# Substitutions in a helical minibinder against an RHS core domain protein

The starting design was a 71-residue minibinder directed at an RHS repeat-associated core domain-containing protein from Pseudomonadota. Plausible as they may seem, all structures and binding effects here were computed, not measured.

Target sequence, possibly a single domain: MHYNYNTFRYYAPDLGRFTQQDPIGLAGGINLYAYAPNLLTWVDPWGWSCGITGAISWKGFNPQKRDYNINGVVYQNLTGLQYHYKKHGREFGDITQIQYLNKAKEFAKKPITDTMQEAHINNIVIRYDKSTGEVFVGHAKKREMRTYYKDDGRDNDAFLAAIELAKTL

Starting binder: SLTVEQANEAFETFLVLYQERREASGGSSLTDEEINAMVKEFKRFVREIASKNNGTVSDADFERYLRERYQ

In silico complex, binder last:
Amino acid sequence: MHYNYNTFRYYAPDLGRFTQQDPIGLAGGINLYAYAPNLLTWVDPWGWSCGITGAISWKGFNPQKRDYNINGVVYQNLTGLQYHYKKHGREFGDITQIQYLNKAKEFAKKPITDTMQEAHINNIVIRYDKSTGEVFVGHAKKREMRTYYKDDGRDNDAFLAAIELAKTL
Amino acid sequence: SLTVEQANEAFETFLVLYQERREASGGSSLTDEEINAMVKEFKRFVREIASKNNGTVSDADFERYLRERYQ
């Protein structure tokens, strides 16, 4: 049976029929997750040690190809994974694109620790670890990664900065 | 045909798809050791083919490489 690259490039079955039941923040625009991590138990009582982000089975980045501008250079016809790897991959050392993806998956799935914060706003989830500077942003309903990067230390509150960035994704 | 850079990028895309299929079948993600070995073998192939074809890898050679090793 022949293996066709075009099949791999165009099709990844999206079986995300399950609607993520998101607890809506009760304080109207204030992110309660920054102050009360017990929201983790609202989203997934089976995986509350894994947090909001860890309770989601992430599919990866958007496979649709688009043109992107990275620091003034236009790159044509990149998938979401290719784009985010070009933009952020070097922050994790000399790693390949698939290793970058796997690091994002591992970070999103690992148990919550004392150095981590999570937010869930509408369908966007954010996880930040101050001990490593890692930031993960995903769309919970689509189970789609939106970005994965390291905080560069320029912000007074890197987690709040990640929340603001996530609103543009 | 593909330049060396294009072939390496296509192979990295292939590895993502290969991992997705393995995971969908109940397997684990590729380890760093597996990835490094697969990439090293592919780069050796690209170097050999490109040296014979003016720095390029034909689509047919690329597809045959994957079929022989990953089907």

The binder's first helix lay across a mostly helical patch. Its L15, V16 and Q19 gathered around target I98, with V16 also reaching target L81 and L101. Binder E12 rested against target T96 and Q97 and hydrogen-bonded to the Q97 backbone. Binder T13 and Q19 hydrogen-bonded to target Q82 and N102, respectively, and E23 formed a salt bridge with target K105.

In the following loop, the backbone of binder L30 bonded to target N102. From the second helix, D32, I35 and N36 surrounded target Q99.

Each variant was built on and compared with the best design so far, called the reference. Substitutions always refer to the binder.

## F14V+D32T

Predicted affinity decreased sharply with F14V+D32T. Binder D32 had rested against target Q99, while F14 had no lasting target contact, and the variant could not be placed reliably. Shrinking the phenylalanine may have disturbed the binder's own packing, but either substitution could have been responsible.

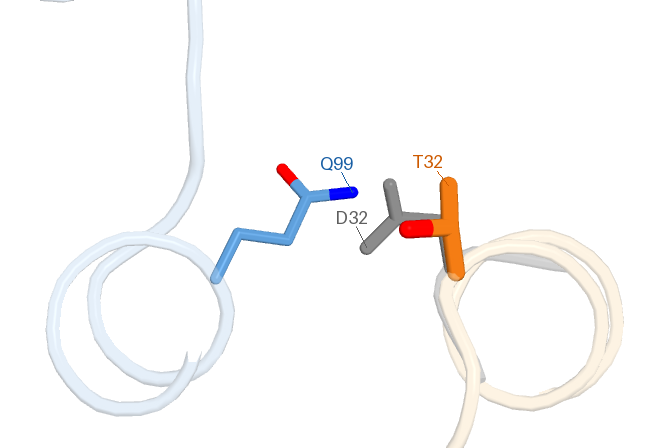
D32T beside target Q99, with the old side chain in gray, the new one in orange and the target in blue. Here and below, any dashes link polar atoms that lie close in one sampled model; some don't hold up in repeat predictions, and the text doesn't count them.

## L15Y+R21V

L15Y+R21V also caused a large decrease in predicted affinity. No dependable binding mode emerged. Binder L15 had lain against target I98, where a bulkier tyrosine might fit poorly. R21 had no regular target partner, though valine could have destabilized its helix.

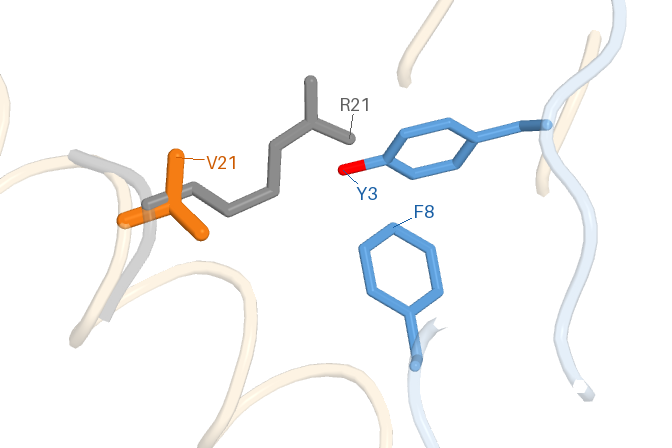
R21V overlaid on the reference pose, near target Y3 and F8.

## I35F

On its own, I35F decreased predicted affinity greatly. Isoleucine had fitted against target I98 and Q99, whereas phenylalanine left the binder's placement uncertain. Both are hydrophobic, which suggests that size and shape mattered here.

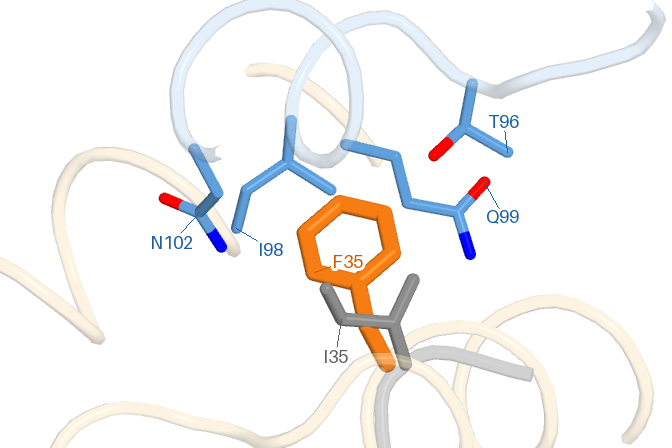
I35F overlaid on the reference pose, with target T96, I98, Q99 and N102.

## D32E+L66I

With D32E+L66I, predicted affinity fell steeply. Glutamate kept the charge of the residue beside target Q99 but lengthened it, and binder L66, in the third helix, had not engaged the target. The modelled complex was too uncertain to reveal a cause.

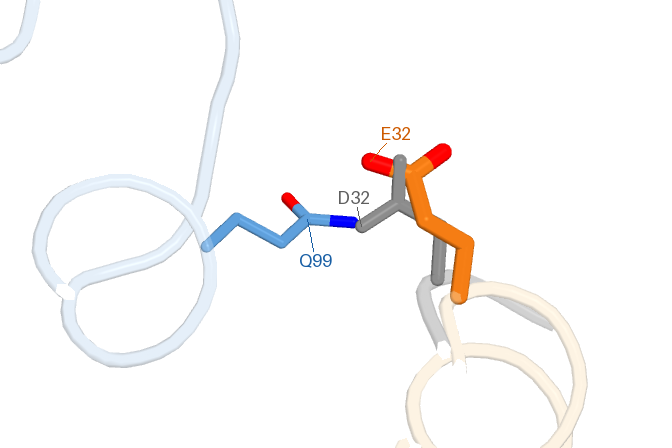
D32E next to target Q99.

## Q19D+R21E

A large decrease in predicted affinity followed Q19D+R21E. Binder Q19 had both touched target I98 and hydrogen-bonded to N102, roles that a shorter, charged aspartate might fill poorly. The charge reversal at binder position 21 may also have contributed, and there was no trustworthy pose to inspect.

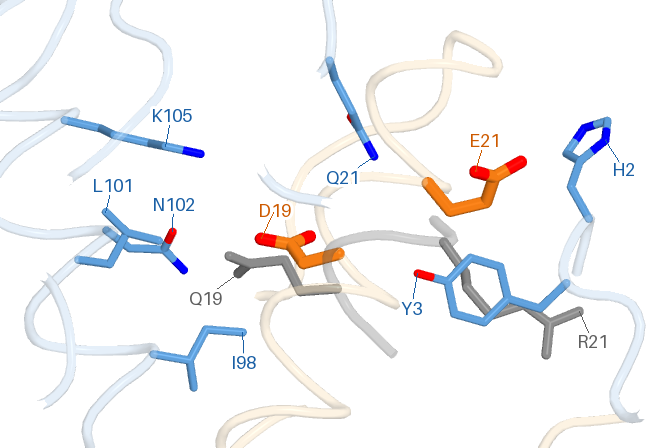
Q19D+R21E with target residues including Y3, I98, N102 and K105.

## E9V+L30F

E9V+L30F left predicted affinity essentially unchanged and was not kept. Binder position 9 lost only a glancing contact with target K86. F30 retained the hydrogen bond to target N102, which came from the binder's backbone and so did not require leucine.

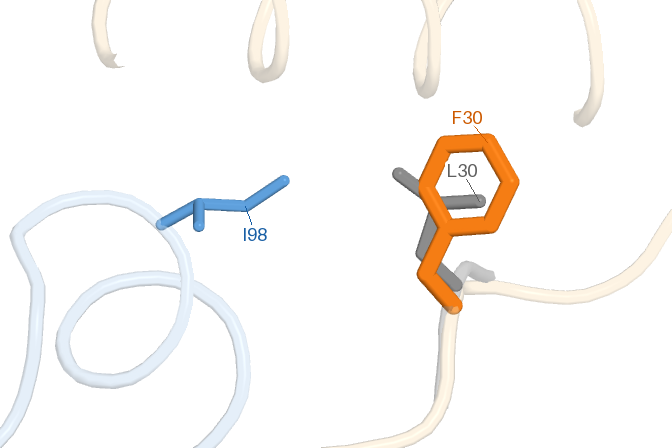
L30F near target I98.

## D32S

Predicted affinity dropped heavily with D32S alone. Aspartate had leaned on target Q99, and serine gave no convincing pose. Every replacement tried here had now fared badly, and this one isolated the position. Aspartate's combination of short reach and negative charge may have suited the site.

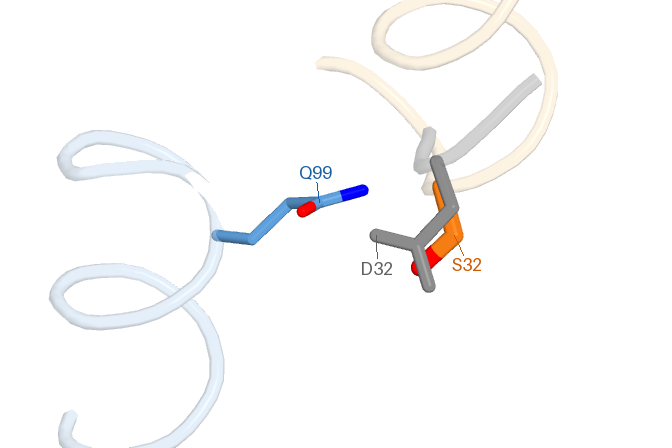
D32S beside target Q99.

## R21F

R21F decreased predicted affinity. Unlike arginine, the ring settled against target Y11 and F18, but the binder moved and its T13 lost the hydrogen bond to target Q82. The new aromatic contacts apparently did not repay the disturbance elsewhere.

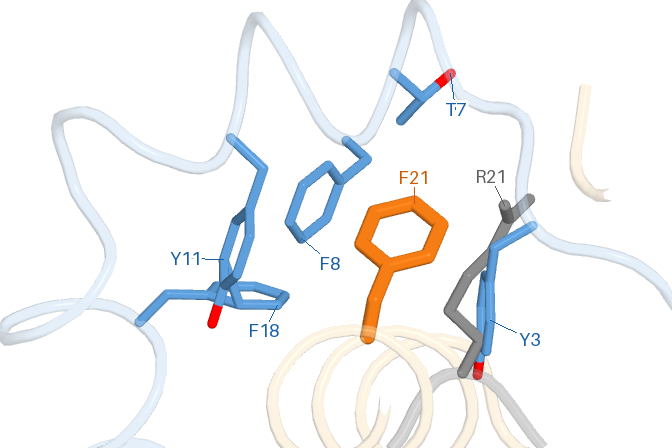
R21F among target Y3, F8, Y11 and F18.

## R21Q

Predicted affinity held about level with R21Q. Neither arginine nor glutamine engaged the target consistently, so a long polar side chain seemed adequate even without a charge. The starting design remained the reference.

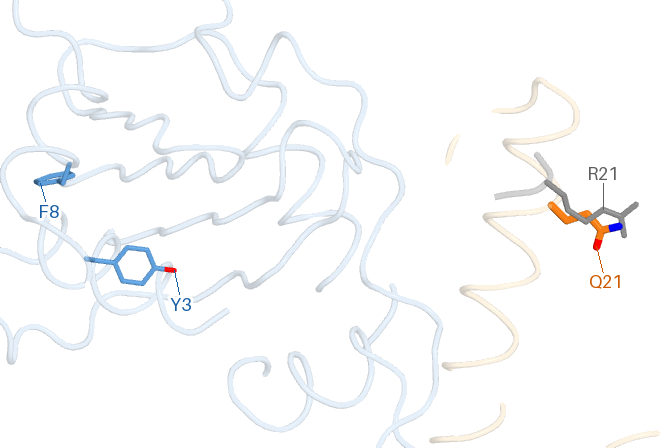
R21Q near target Y3 and F8.

## E12Q

E12Q increased predicted affinity and became the reference. Glutamine preserved the packing against target T96 and Q97 and the bond to the Q97 backbone, while adding a hydrogen bond to the target's I98 backbone. Its neutral amide can both donate and accept hydrogen bonds and is less costly to bury than a carboxylate, which may explain the gain. The binder also shifted, giving up the bond from its T13 to target Q82.

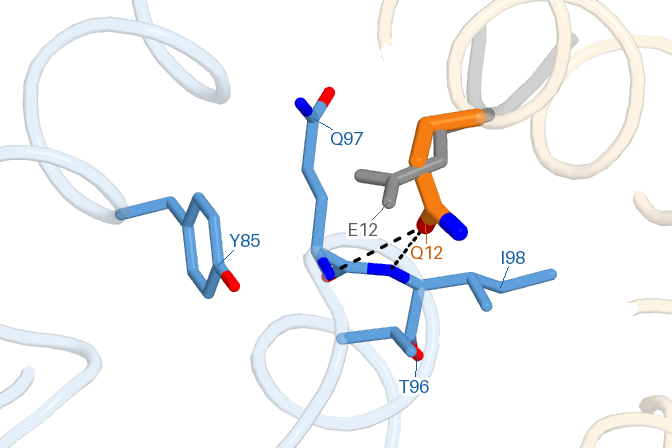
E12Q with target Y85, T96, Q97 and I98.

## T13E+D59E

Adding T13E+D59E increased predicted affinity again, and both were carried forward. Binder T13 had been only grazing target Q82. In an adjusted pose, the longer E13 lay against Q82, hydrogen-bonded to it and formed a salt bridge with target R9. Binder position 59 gained just a faint contact with target Y5. The contacts point toward T13E, although it was not tested alone.

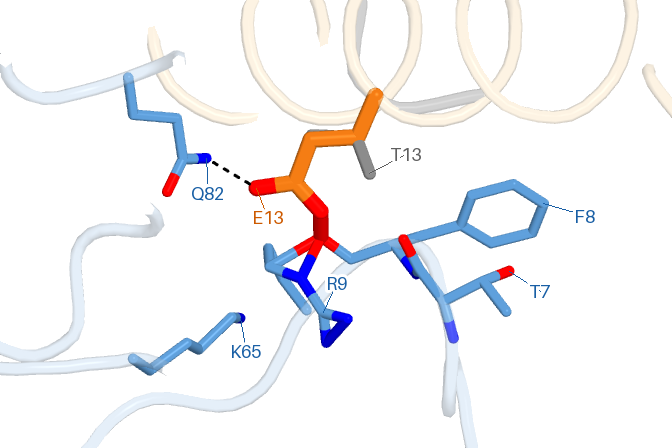
T13E with target R9, K65 and Q82, the earlier binder superimposed on the variant's pose.

## Q12D+S25A

Predicted affinity decreased with Q12D+S25A. Aspartate kept the bonds to the backbone of target Q97 and I98 but lost the packing against T96, plausibly because it is shorter. The binder moved, and its E13 gained a hydrogen bond to target Q97. Binder position 25 had no stable target contact before or after.

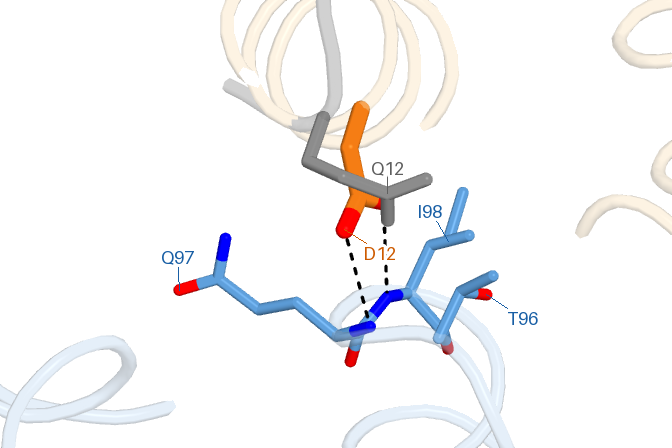
Q12D beside target T96, Q97 and I98.

## Q12E+E13T

Restoring the original residues through Q12E+E13T decreased predicted affinity sharply. As the pose changed, binder position 12 lost its packing against target Q97 and its bond to the I98 backbone. Binder T13 still bonded to target Q82 but could form no salt bridge. D59E remained, and evidently could not sustain the earlier gains.

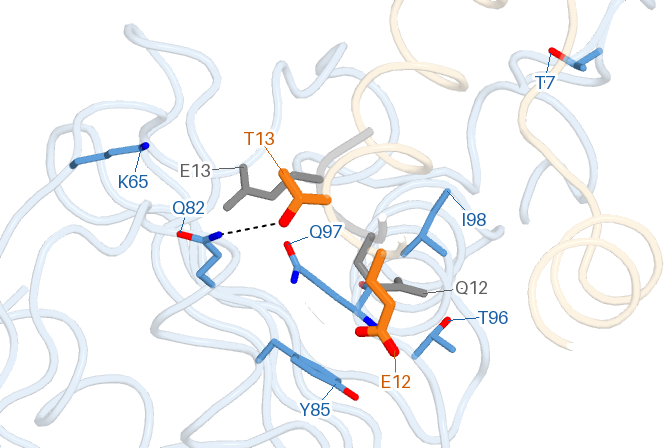
Q12E+E13T with target K65, Q82, T96, Q97 and I98.

## L17N+E41T

L17N+E41T brought an increase in predicted affinity, and both joined the reference. Binder L17 had brushed target F8, whereas N17 had no persistent partner, nor did either residue at position 41. These contacts do not explain the gain. In this reference, the salt bridge from binder E13 went to target K65 instead of R9.

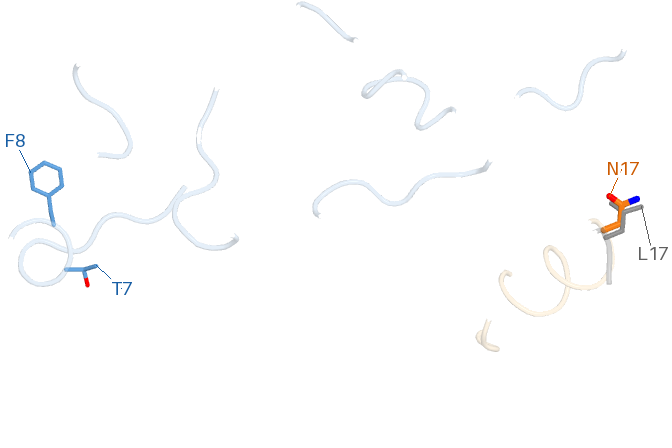
L17N near target T7 and F8.

## E9T+L15V

E9T+L15V produced a large decrease in predicted affinity. Binder T9 picked up a marginal contact with target Q82, and V15 still met target I98, but binder Q12 lost its bond to the I98 backbone. Threonine and valine both branch close to the backbone and favor helices less than the residues they replaced, so either might have distorted this stretch.

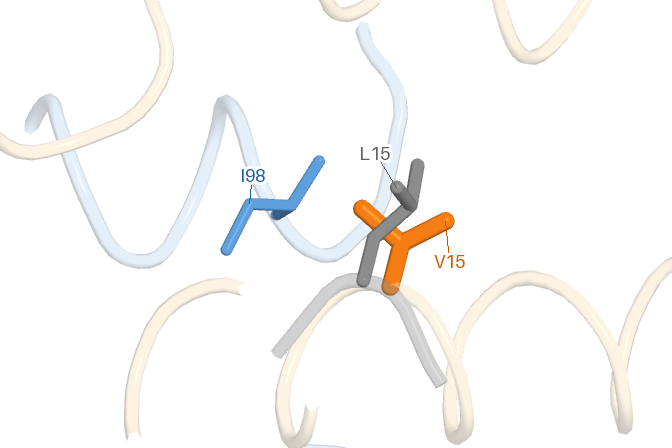
L15V against target I98.

## Q19T+E23F

Predicted affinity decreased greatly with Q19T+E23F. No reliable complex was obtained. Threonine was probably too short to span target I98 and N102 as glutamine had, and phenylalanine could not replace the salt bridge to target K105. The separate costs remained unknown.

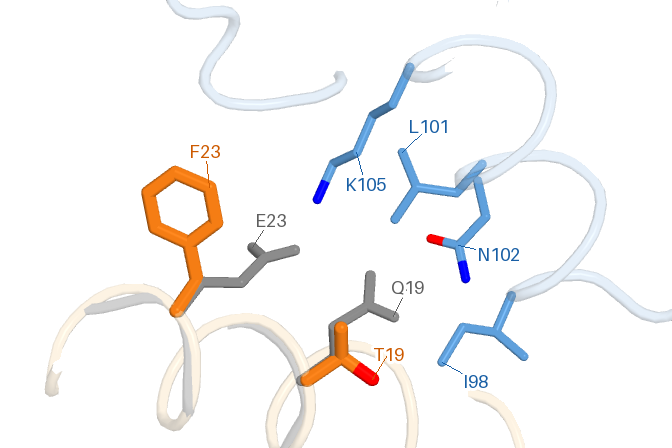
Q19T+E23F overlaid on the reference pose, with target I98, L101, N102 and K105.

## E13T+L30E

For E13T+L30E, the decrease in predicted affinity was again large. The binder had no well-defined placement. E13T removed the charge that paired with target K65. Binder position 30, whose backbone bonded to target N102, had accepted phenylalanine earlier, but a charged side chain may have been less welcome.

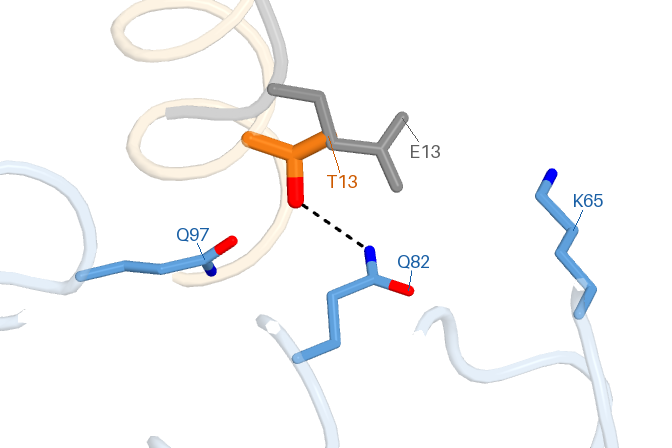
E13T with target K65, Q82 and Q97.

## Q12D

Tested alone, Q12D decreased predicted affinity. The bonds to the backbone of target Q97 and I98 again survived while packing against T96 disappeared, and binder E13 also lost its salt bridge to target K65. Backbone hydrogen bonds therefore seemed to be only part of glutamine's advantage.

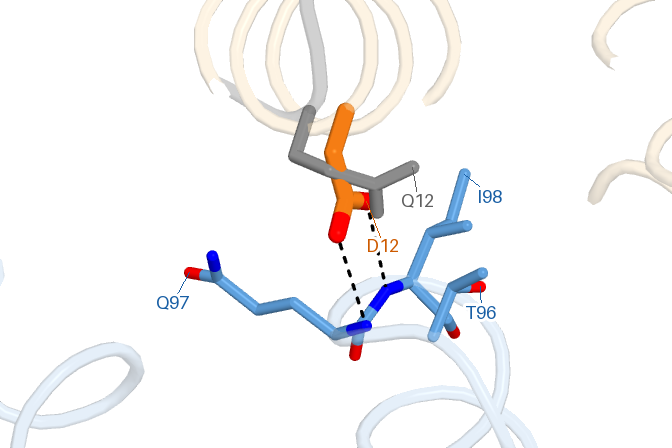
Q12D alongside target T96, Q97 and I98.

## The final design: E12Q+T13E+L17N+E41T+D59E

The best design carried E12Q+T13E+L17N+E41T+D59E. Its predicted affinity was far above that of the start, and its interface was modelled with confidence.

Final binder: SLTVEQANEAFQEFLVNYQERREASGGSSLTDEEINAMVKTFKRFVREIASKNNGTVSEADFERYLRERYQ

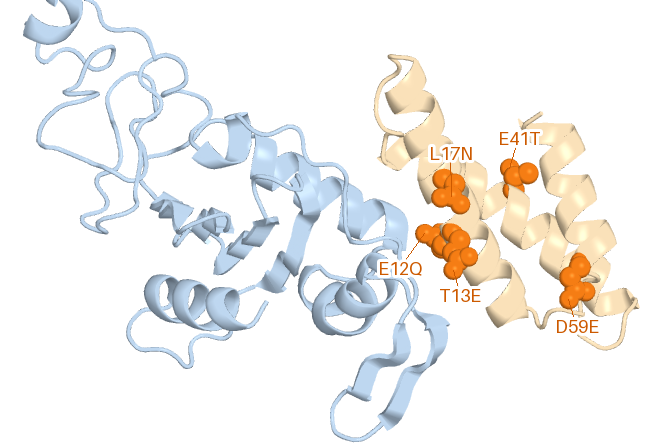
The final complex, with the target in pale blue, the binder in pale orange and the substituted side chains as orange spheres.

## What this target wants from a binder

The predictions favored aliphatic side chains around target I98, supplied by binder L15, V16 and I35, with polar contacts surrounding them. Glutamine did best at binder position 12, reaching both target T96 and the backbone of Q97 and I98. Glutamate was favored at position 13, beside target K65 and Q82. The best design also kept binder Q19 and the L30 backbone bonded to target N102, binder E23 paired with target K105, and binder N36 bonded to target Q99.

The predictions disfavored phenylalanine at binder positions 21 and 35, acidic residues at 12, and replacing D32, even though D32 was not among the final contacts. Changes to binder L15, Q19 and E23, and a negative charge at 30, also looked risky, though each was seen only alongside another substitution.